Client: My target is a glucosaminidase domain-containing protein from Spirosoma, possibly just one domain of it: MARRWGDPVRLITETELLFPRTAVAIALLETGGFQARSMMKSHNWFGFRKNGRGFQKRIRKGYGEYASAQMMLADYQAWETDVCLRYGIKNEEQFRRWICRHYAADPDYPTKLAINLAEVNKTWQ

My starting binder is this nanobody: QVQLVESGGGLVQVGGSLRLSCVVSGSKFRSSVIGWYRQAPGKRREMVADIYIFGYTRYAGSVKGRFTISRDNAKKTSYLQMNNVKPEDTGVYYCRLISLYDYWGQGTQVTVSS

In silico complex, binder last:
Amino acid sequence: MARRWGDPVRLITETELLFPRTAVAIALLETGGFQARSMMKSHNWFGFRKNGRGFQKRIRKGYGEYASAQMMLADYQAWETDVCLRYGIKNEEQFRRWICRHYAADPDYPTKLAINLAEVNKTWQ
Amino acid sequence: QVQLVESGGGLVQVGGSLRLSCVVSGSKFRSSVIGWYRQAPGKRREMVADIYIFGYTRYAGSVKGRFTISRDNAKKTSYLQMNNVKPEDTGVYYCRLISLYDYWGQGTQVTVSS
């Protein structure tokens, strides 16, 4: 897993998130396989816009910038748990369905996320 | 059967210090968000502090710089260190554990007196 996409995937997979595989799949999609230079520089692997959770160091062009990937992952944990409680999400499939309906406007997002998750699951060991 | 038990509440003088503890059983403590909330008589329950993965914390503006939240994963315990307490800190303090489910303790009373 981590060897295919490097240290960002290792960090997410070693993080105790509710749904770490889905987190990897989102990050792969949002960053174009961790190649989006601005997102990697800002440590914003999920494309989070300005929010009030208090983990964002600054806002640049409407998007959060984080001091570290760890701080960004703490913000992700806050978001993940809030969404799951607020919408009664109890498993990863429900979470992915919610993401596909609310997270991005892209009509192809469900297909793209499913492709990335399939790759994550295939290489996860 | 997740249980949260708060302790350490009591009477404390203005400007004094108090340390609250929350022992958690029956959960994956390490992966959960842990929070402390408080409720004064006649008021809504409000967030005081949260602690996240990697030890990152958030604080209500009214307690920032005076209170410190921490966690000990080995003891499945969260602490709220309350320093320089004020009369407005009086209330019942609740420990909250957040994962796929939302768990609360029964609360511990803190009373700040002059």

Where do they meet?

Consultant: Binder loop CDR1 lies against target E16 and Q77. CDR2 covers the target helix carrying Q70, A74 and Q77, plus nearby T15, R53 and F55. CDR3 reaches target L18, F19, C84, L85 and K90. Numbering is sequential along each chain, without an antibody scheme. Every structure and outcome here is computed, and none is measured.

Client: With L100F+Y101F in CDR3, is the binder predicted to hold the target more firmly?

Consultant: No, less firmly. Binder L100 nestles against target L18, F19, C84 and K90, with a backbone hydrogen bond to K90. Phenylalanine loses that bond and C84, suggesting that a rigid ring fits poorly. Binder F101 still touches target K90, and binder R30 gains a salt bridge to target E16, but the starting design stays ahead.

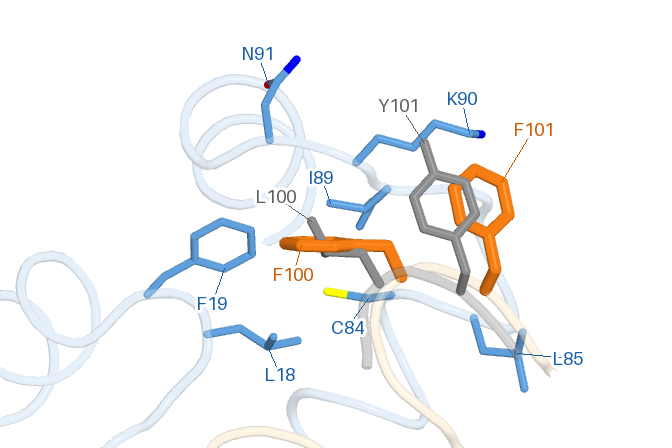
L100F+Y101F near target L18, F19, C84 and K90, with old side chains gray, new ones orange and target residues blue. The close-ups each come from a single predicted structure, whose polar contacts are dashed; the description keeps to bonds found in a majority of the models.

Client: Assume F54Q+R58D goes into CDR2. Is binding predicted to drop?

Consultant: Yes, sharply, and the candidate has no reliable pose. Binder F54 rests on target T15, Q70 and L73, while binder R58 touches target F55 and hydrogen-bonds to the backbone of target R53. Glutamine offers less nonpolar surface and aspartate less reach, so either could be responsible.

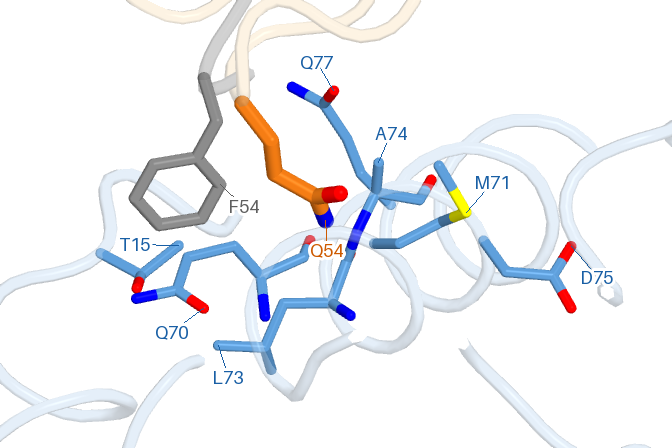
F54Q overlaid on the earlier pose, near target T15, Q70 and L73.

Client: Is predicted binding stronger or weaker for I53M+Y56E?

Consultant: Much weaker, with uncertain placement. Binder I53 sits against target L73, A74 and Q77, and binder Y56 covers target F55, Q70, M71 and A74 while hydrogen-bonding to target S68. Glutamate would bring charge to a largely nonpolar patch, though the more flexible methionine may also matter.

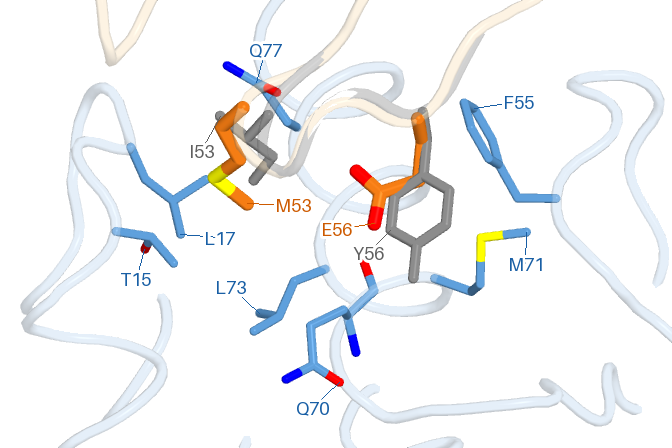
I53M+Y56E near target F55, Q70, M71, L73 and Q77.

Client: Would R30K+S99I give a firmer predicted hold?

Consultant: No, a looser one. In CDR1, lysine keeps arginine's contact with target E16. In CDR3, serine grazes target L18 and L85, and isoleucine grazes only L18. Neighboring binder L100 loses its backbone hydrogen bond to target K90, which may explain the decline.

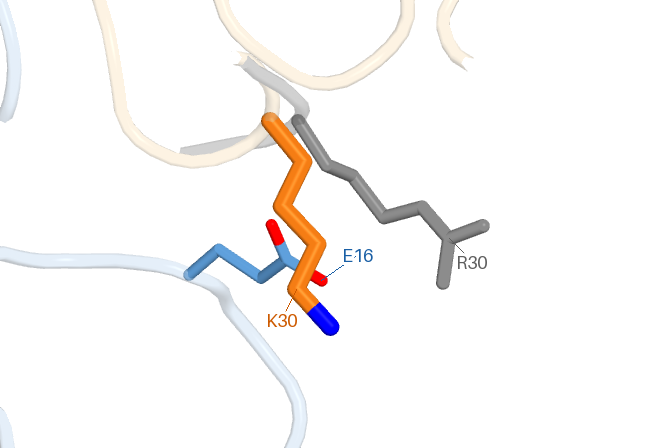
R30K beside target E16.

Client: Suppose we introduce Y52G+I98Y. Does predicted binding fall?

Consultant: Yes, steeply, and no dependable pose emerges. Glycine removes the CDR2 ring that lies on target F55 and A78. In CDR3, tyrosine adds bulk where isoleucine meets target L85. A gap at one spot or crowding at the other is plausible.

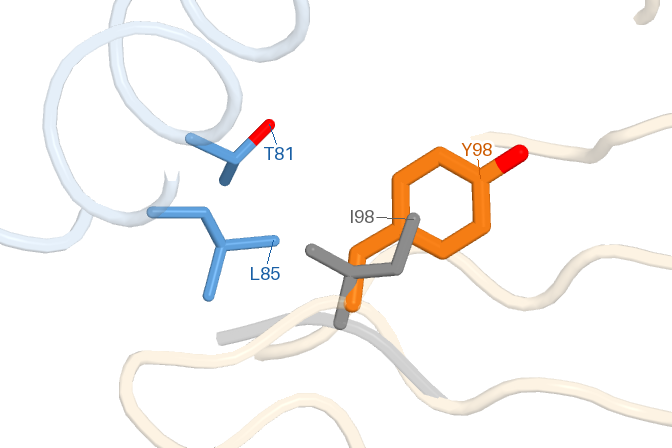
I98Y overlaid on the earlier pose, near target T81 and L85.

Client: Which word fits the prediction for V33I+F54L, stronger or weaker?

Consultant: Stronger. In CDR1, isoleucine's extra carbon extends the contact from target Q77 to T81. Binder L54 keeps the ring's partners, target T15, Q70 and L73, and adds a backbone hydrogen bond to Q70. Binder Y52 trades target A78 for A74, binder I53 trades A74 for T15, and binder R30 forms a salt bridge with target E16. The fit seems snugger, though neither substitution can take sole credit. Both carry forward in the best design so far.

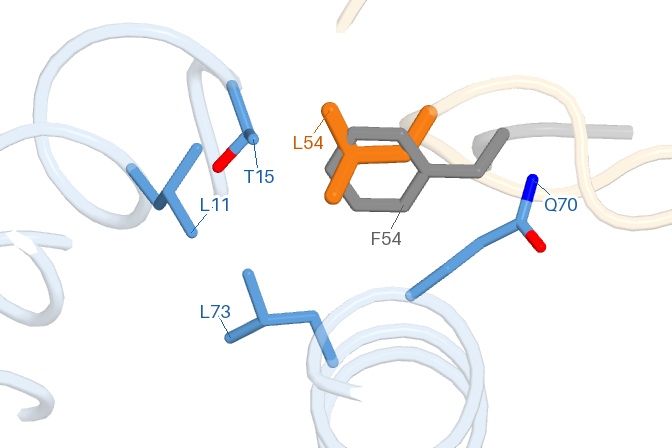
F54L among target L11, T15, Q70 and L73.

Client: Is that design expected to grip more tightly with I33P+S99P+Y101D?

Consultant: No, far less tightly, and its position becomes unclear. Binder I33 touches target Q77 and T81, S99 skims the target, and Y101 leans on target K90. Prolines restrict the backbone and cannot donate its hydrogen bond, so they may distort the loops. Losing the tyrosine ring could also hurt.

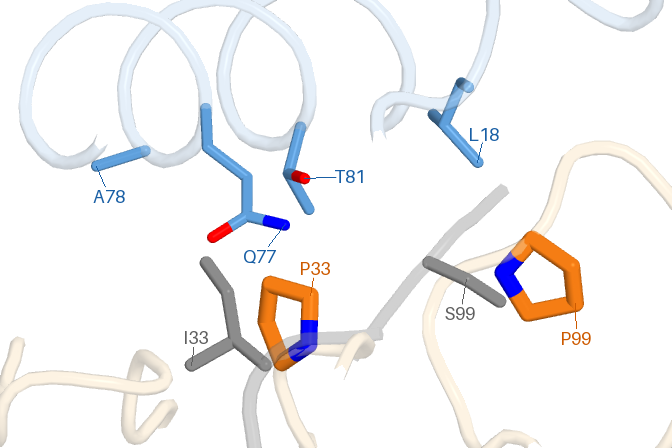
S99P+I33P near target L18, Q77, A78 and T81.

Client: Assume I98L+L100Q+D102F, all in CDR3. Is a drop predicted?

Consultant: Yes, a large one, without a trustworthy pose. Binder I98 only brushes target T81 and L85 here, and binder D102 touches L85. My main suspect is polar glutamine replacing the leucine beside target L18, F19 and C84, but nothing isolates it.

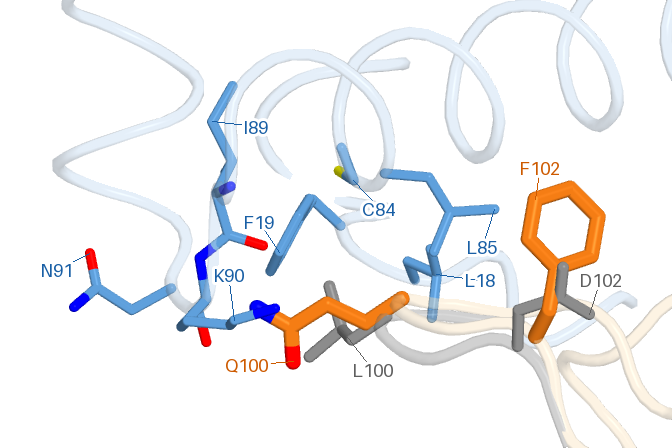
L100Q+D102F overlaid on the earlier pose, near target L18, F19, C84, L85 and K90.

Client: Stronger or weaker in the model for S31F+Y52E?

Consultant: Far weaker, and the docking is unresolved. Binder S31 sits against target E16 with a backbone hydrogen bond to target Q77, where a ring might crowd it. Glutamate replaces binder Y52 on target F55 and A74, a nonpolar surface with little to offer a charge.

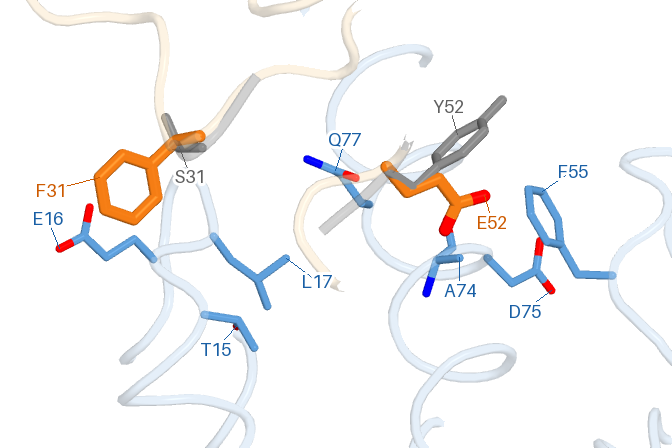
S31F+Y52E overlaid on the earlier pose, near target E16, F55, A74 and Q77.

Client: Would the modelled binder hold on better with L100Y+D102Q?

Consultant: No, much worse. Binder Y100 keeps target L18, F19 and K90 but loses C84 and the backbone hydrogen bond to K90, just as phenylalanine does. Binder Q102 retains target L85, and binder I98 settles against it too. The repeated losses suggest that position 100 suits leucine better than a ring.

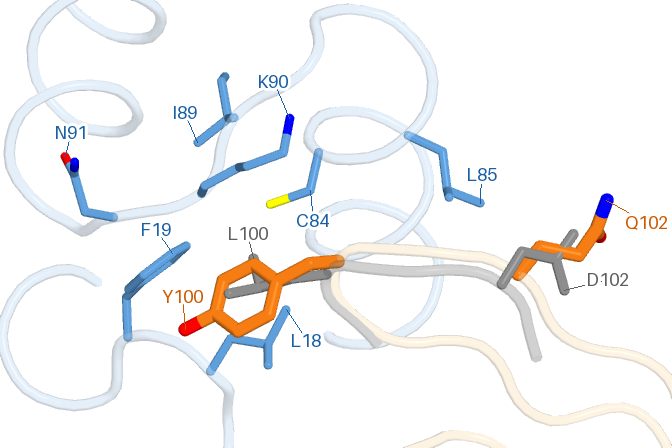
L100Y+D102Q near target L18, F19, C84, L85 and K90.

Client: If I53T+R58N goes in, is binding expected to decline?

Consultant: Yes, greatly, and the pose shifts. Binder I53 now contacts target T15, L17, L73 and Q77. Threonine keeps Q77 and adds hydrogen bonds to it and the T15 backbone, but gives up the other packing. The shorter binder N58 loses the bond to target R53 and hardly reaches target F55. Binder S31 also lets go of target E16 and Q77, and binder Y56 of target Q70. New hydrogen bonds apparently cannot repay all that.

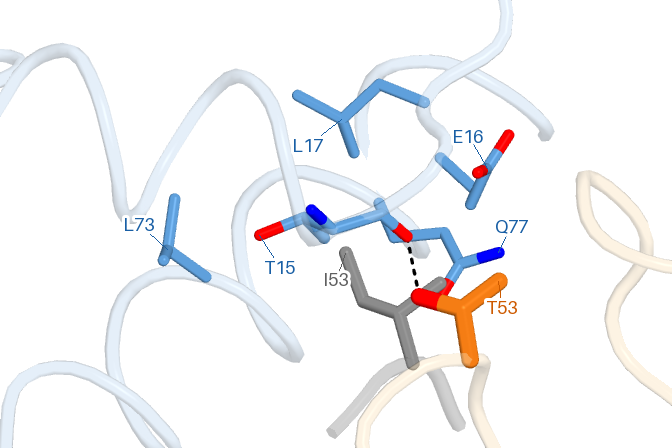
I53T near target T15, L17, L73 and Q77.

Client: And I53V+Y101D: stronger or weaker predicted binding?

Consultant: Much weaker. Binder V53 keeps its contact and backbone hydrogen bond with target Q77 but here loses T15, L17 and L73. Binder D101 replaces the ring's packing on target K90 with a salt bridge. Exposed salt bridges often yield little because water competes for both charges, but I cannot divide the blame.

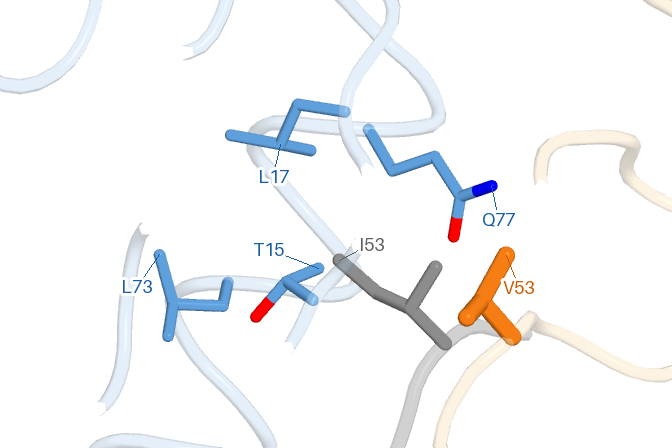
I53V near target T15, L17, L73 and Q77.

Client: Does S31R+L54M+I98P make for a firmer predicted grip?

Consultant: No, a far looser one. Binder R31 keeps serine's contacts and adds a hydrogen bond to the target E14 backbone, and binder P98 rests on target T81. However, binder M54 loses target T15, L73 and the hydrogen bond to Q70, while still touching Q70. Amid other rearrangements, binder R30 leaves target E16 and binder I53 leaves target L17. Thinner CDR2 packing may be the cost.

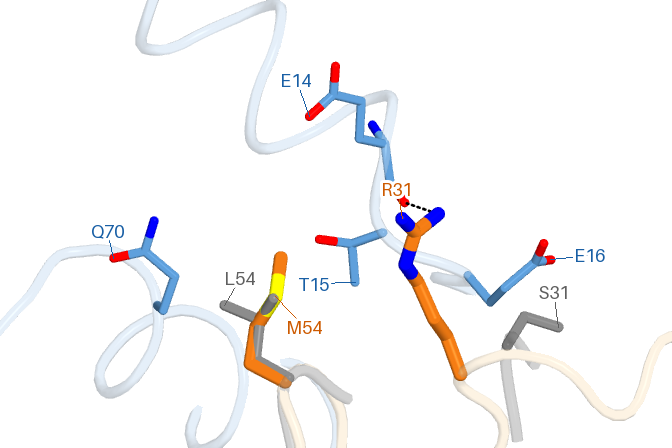
S31R+L54M, with the old binder overlaid on the new pose, near target E14, T15, E16 and Q70.

Client: Assume Y56V+S99N. Is binding predicted to drop?

Consultant: No, it is predicted to rise. Valine touches target F55, Q70, M71 and A74 just as tyrosine does, so the ring seems dispensable. Asparagine, like serine, only skims target L18, T81 and L85. Binder Y52 regains target A78 and binder I98 closes on target L85, although binder L54 loses its hydrogen bond to target Q70. Better seating of the neighbors may explain the gain. Both substitutions join the best design so far.

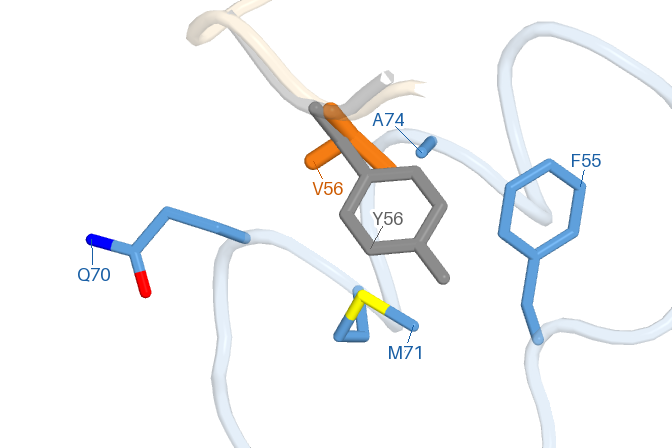
Y56V among target F55, Q70, M71 and A74.

Client: Is S31K+R58K predicted to be stronger or weaker?

Consultant: Neither; about equal. Binder K31 keeps target E16 and reaches L18, exchanging the hydrogen bond to Q77 for one to the L18 backbone. Binder K58, long and positive like arginine, preserves the links to target R53 and F55. Binder Y52 slips off target A78. The trades appear to cancel, and neither substitution is kept.

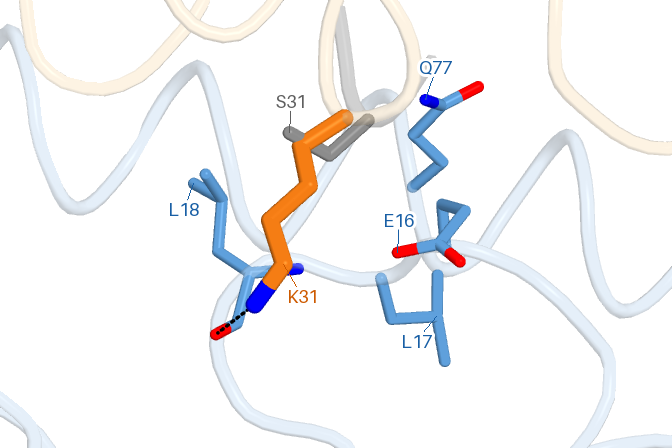
S31K near target E16, L17, L18 and Q77.

Client: Would Y52I+R58D+Y101R tighten the predicted hold?

Consultant: No, it loosens greatly, with no credible pose. Isoleucine may not span target F55, A74 and A78 as binder Y52 does. Aspartate shortens the side chain that reaches target R53 and F55, and arginine puts a positive charge beside target K90. Any of these could contribute.

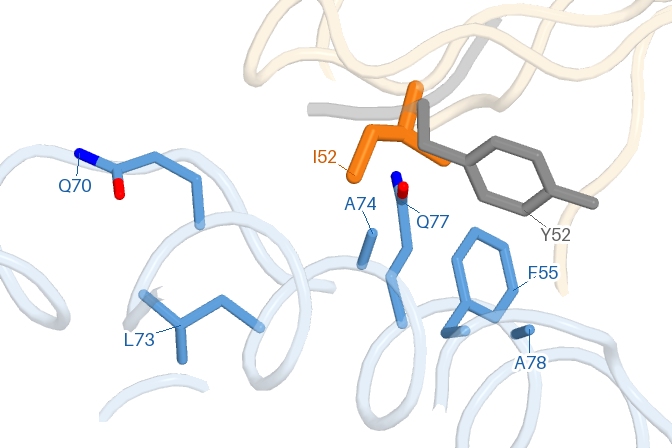
Y52I overlaid on the earlier pose, near target F55, A74 and A78.

Client: With I53A+R58L+N99L introduced, does predicted binding go down?

Consultant: Yes, a long way. Binder A53 retains the backbone hydrogen bond to target Q77 but none of isoleucine's packing, so alanine is probably too small. Binder L58 keeps target F55 without the bond to target R53, and binder L99 remains peripheral. Binder L100 loses target F19, while binder S31 gains a hydrogen bond to the target E16 backbone.

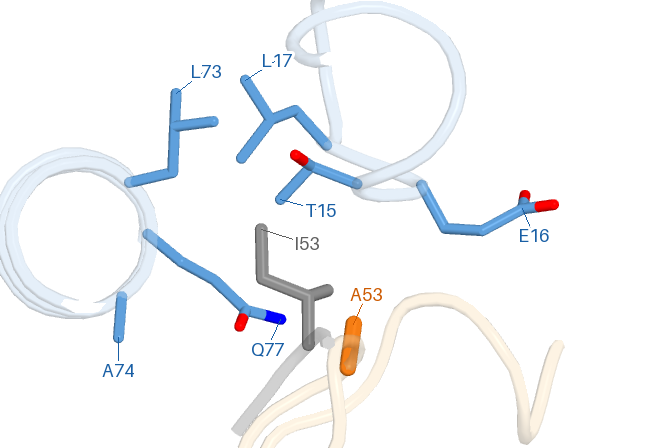
I53A near target T15, L17, L73 and Q77.

Client: What is the prediction for Y52R+Y101W, stronger or weaker?

Consultant: Far weaker, and the placement is unreliable. Arginine brings charge to the nonpolar patch of target F55, A74 and A78, while tryptophan enlarges the ring beside target K90. Every replacement of binder Y52 so far accompanies an uncertain pose, which points toward that position without isolating it.

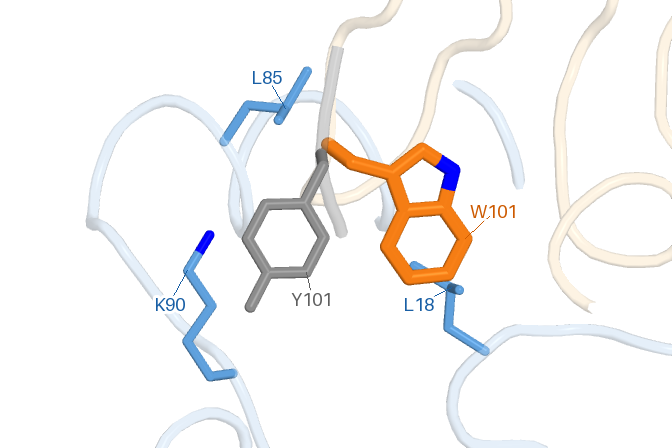
Y101W overlaid on the earlier pose, near target L18, L85 and K90.

Client: Would the binder be expected to hold more firmly with I53V+R58K+I98R?

Consultant: Yes, more firmly, so all three are kept. Binder V53 gives up target L73 but retains T15, L17 and Q77, including the backbone hydrogen bond. It loses T15 and L17 in the I53V+Y101D candidate, so its fit seems to depend on the surrounding residues. Binder K58 keeps target F55 without bonding to target R53, binder R98 keeps target L85 but not T81, and binder L100 loses target L18. These contact changes are losses and do not explain the gain.

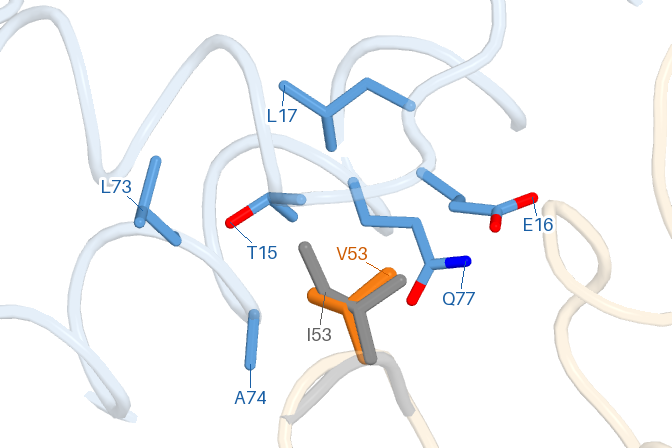
I53V among target T15, L17, L73 and Q77.

Client: Which design comes out best overall?

Consultant: That one, carrying V33I+I53V+F54L+Y56V+R58K+I98R+S99N. Its predicted binding is far stronger than at the start, and its interface is modelled with confidence.

The sequence is: QVQLVESGGGLVQVGGSLRLSCVVSGSKFRSSIIGWYRQAPGKRREMVADIYVLGVTKYAGSVKGRFTISRDNAKKTSYLQMNNVKPEDTGVYYCRLRNLYDYWGQGTQVTVSS

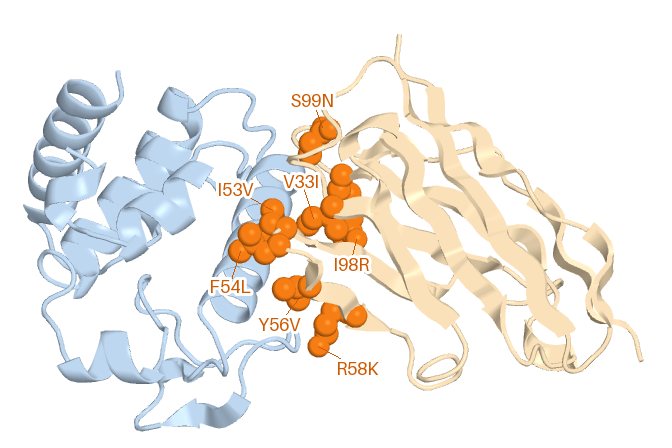
The whole final complex, with the target pale blue, the binder pale orange and side chains that differ from the start as orange spheres.

Client: So what does this target want from a binder?

Consultant: Since substitutions always come in groups, preferences at single positions are inferences. The predictions favor a nonpolar CDR2: tyrosine at 52 over target F55, A74 and A78, valine or isoleucine at 53 against target T15, L17 and Q77, leucine at 54 by target L73, and valine at 56 by target M71. Position 58 appears to suit a long, positive side chain beside target F55.

In CDR1, they favor isoleucine at 33 reaching target T81, with R30 and S31 against target E16, though lysine seems tolerated at 31. In CDR3, they favor leucine at 100 against target F19 and C84, with its backbone bonded to target K90, and tyrosine at 101 leaning on that lysine. Binder R98 and D102 meet target L85, while 99 stays at the edge.

They disfavor glycine or charge at 52, alanine or threonine at 53, glutamate at 56, aspartate at 58 or 101, rings or glutamine at 100, and prolines at 33, 98 or 99. Above all, they argue against giving up nonpolar packing to gain a hydrogen bond or salt bridge.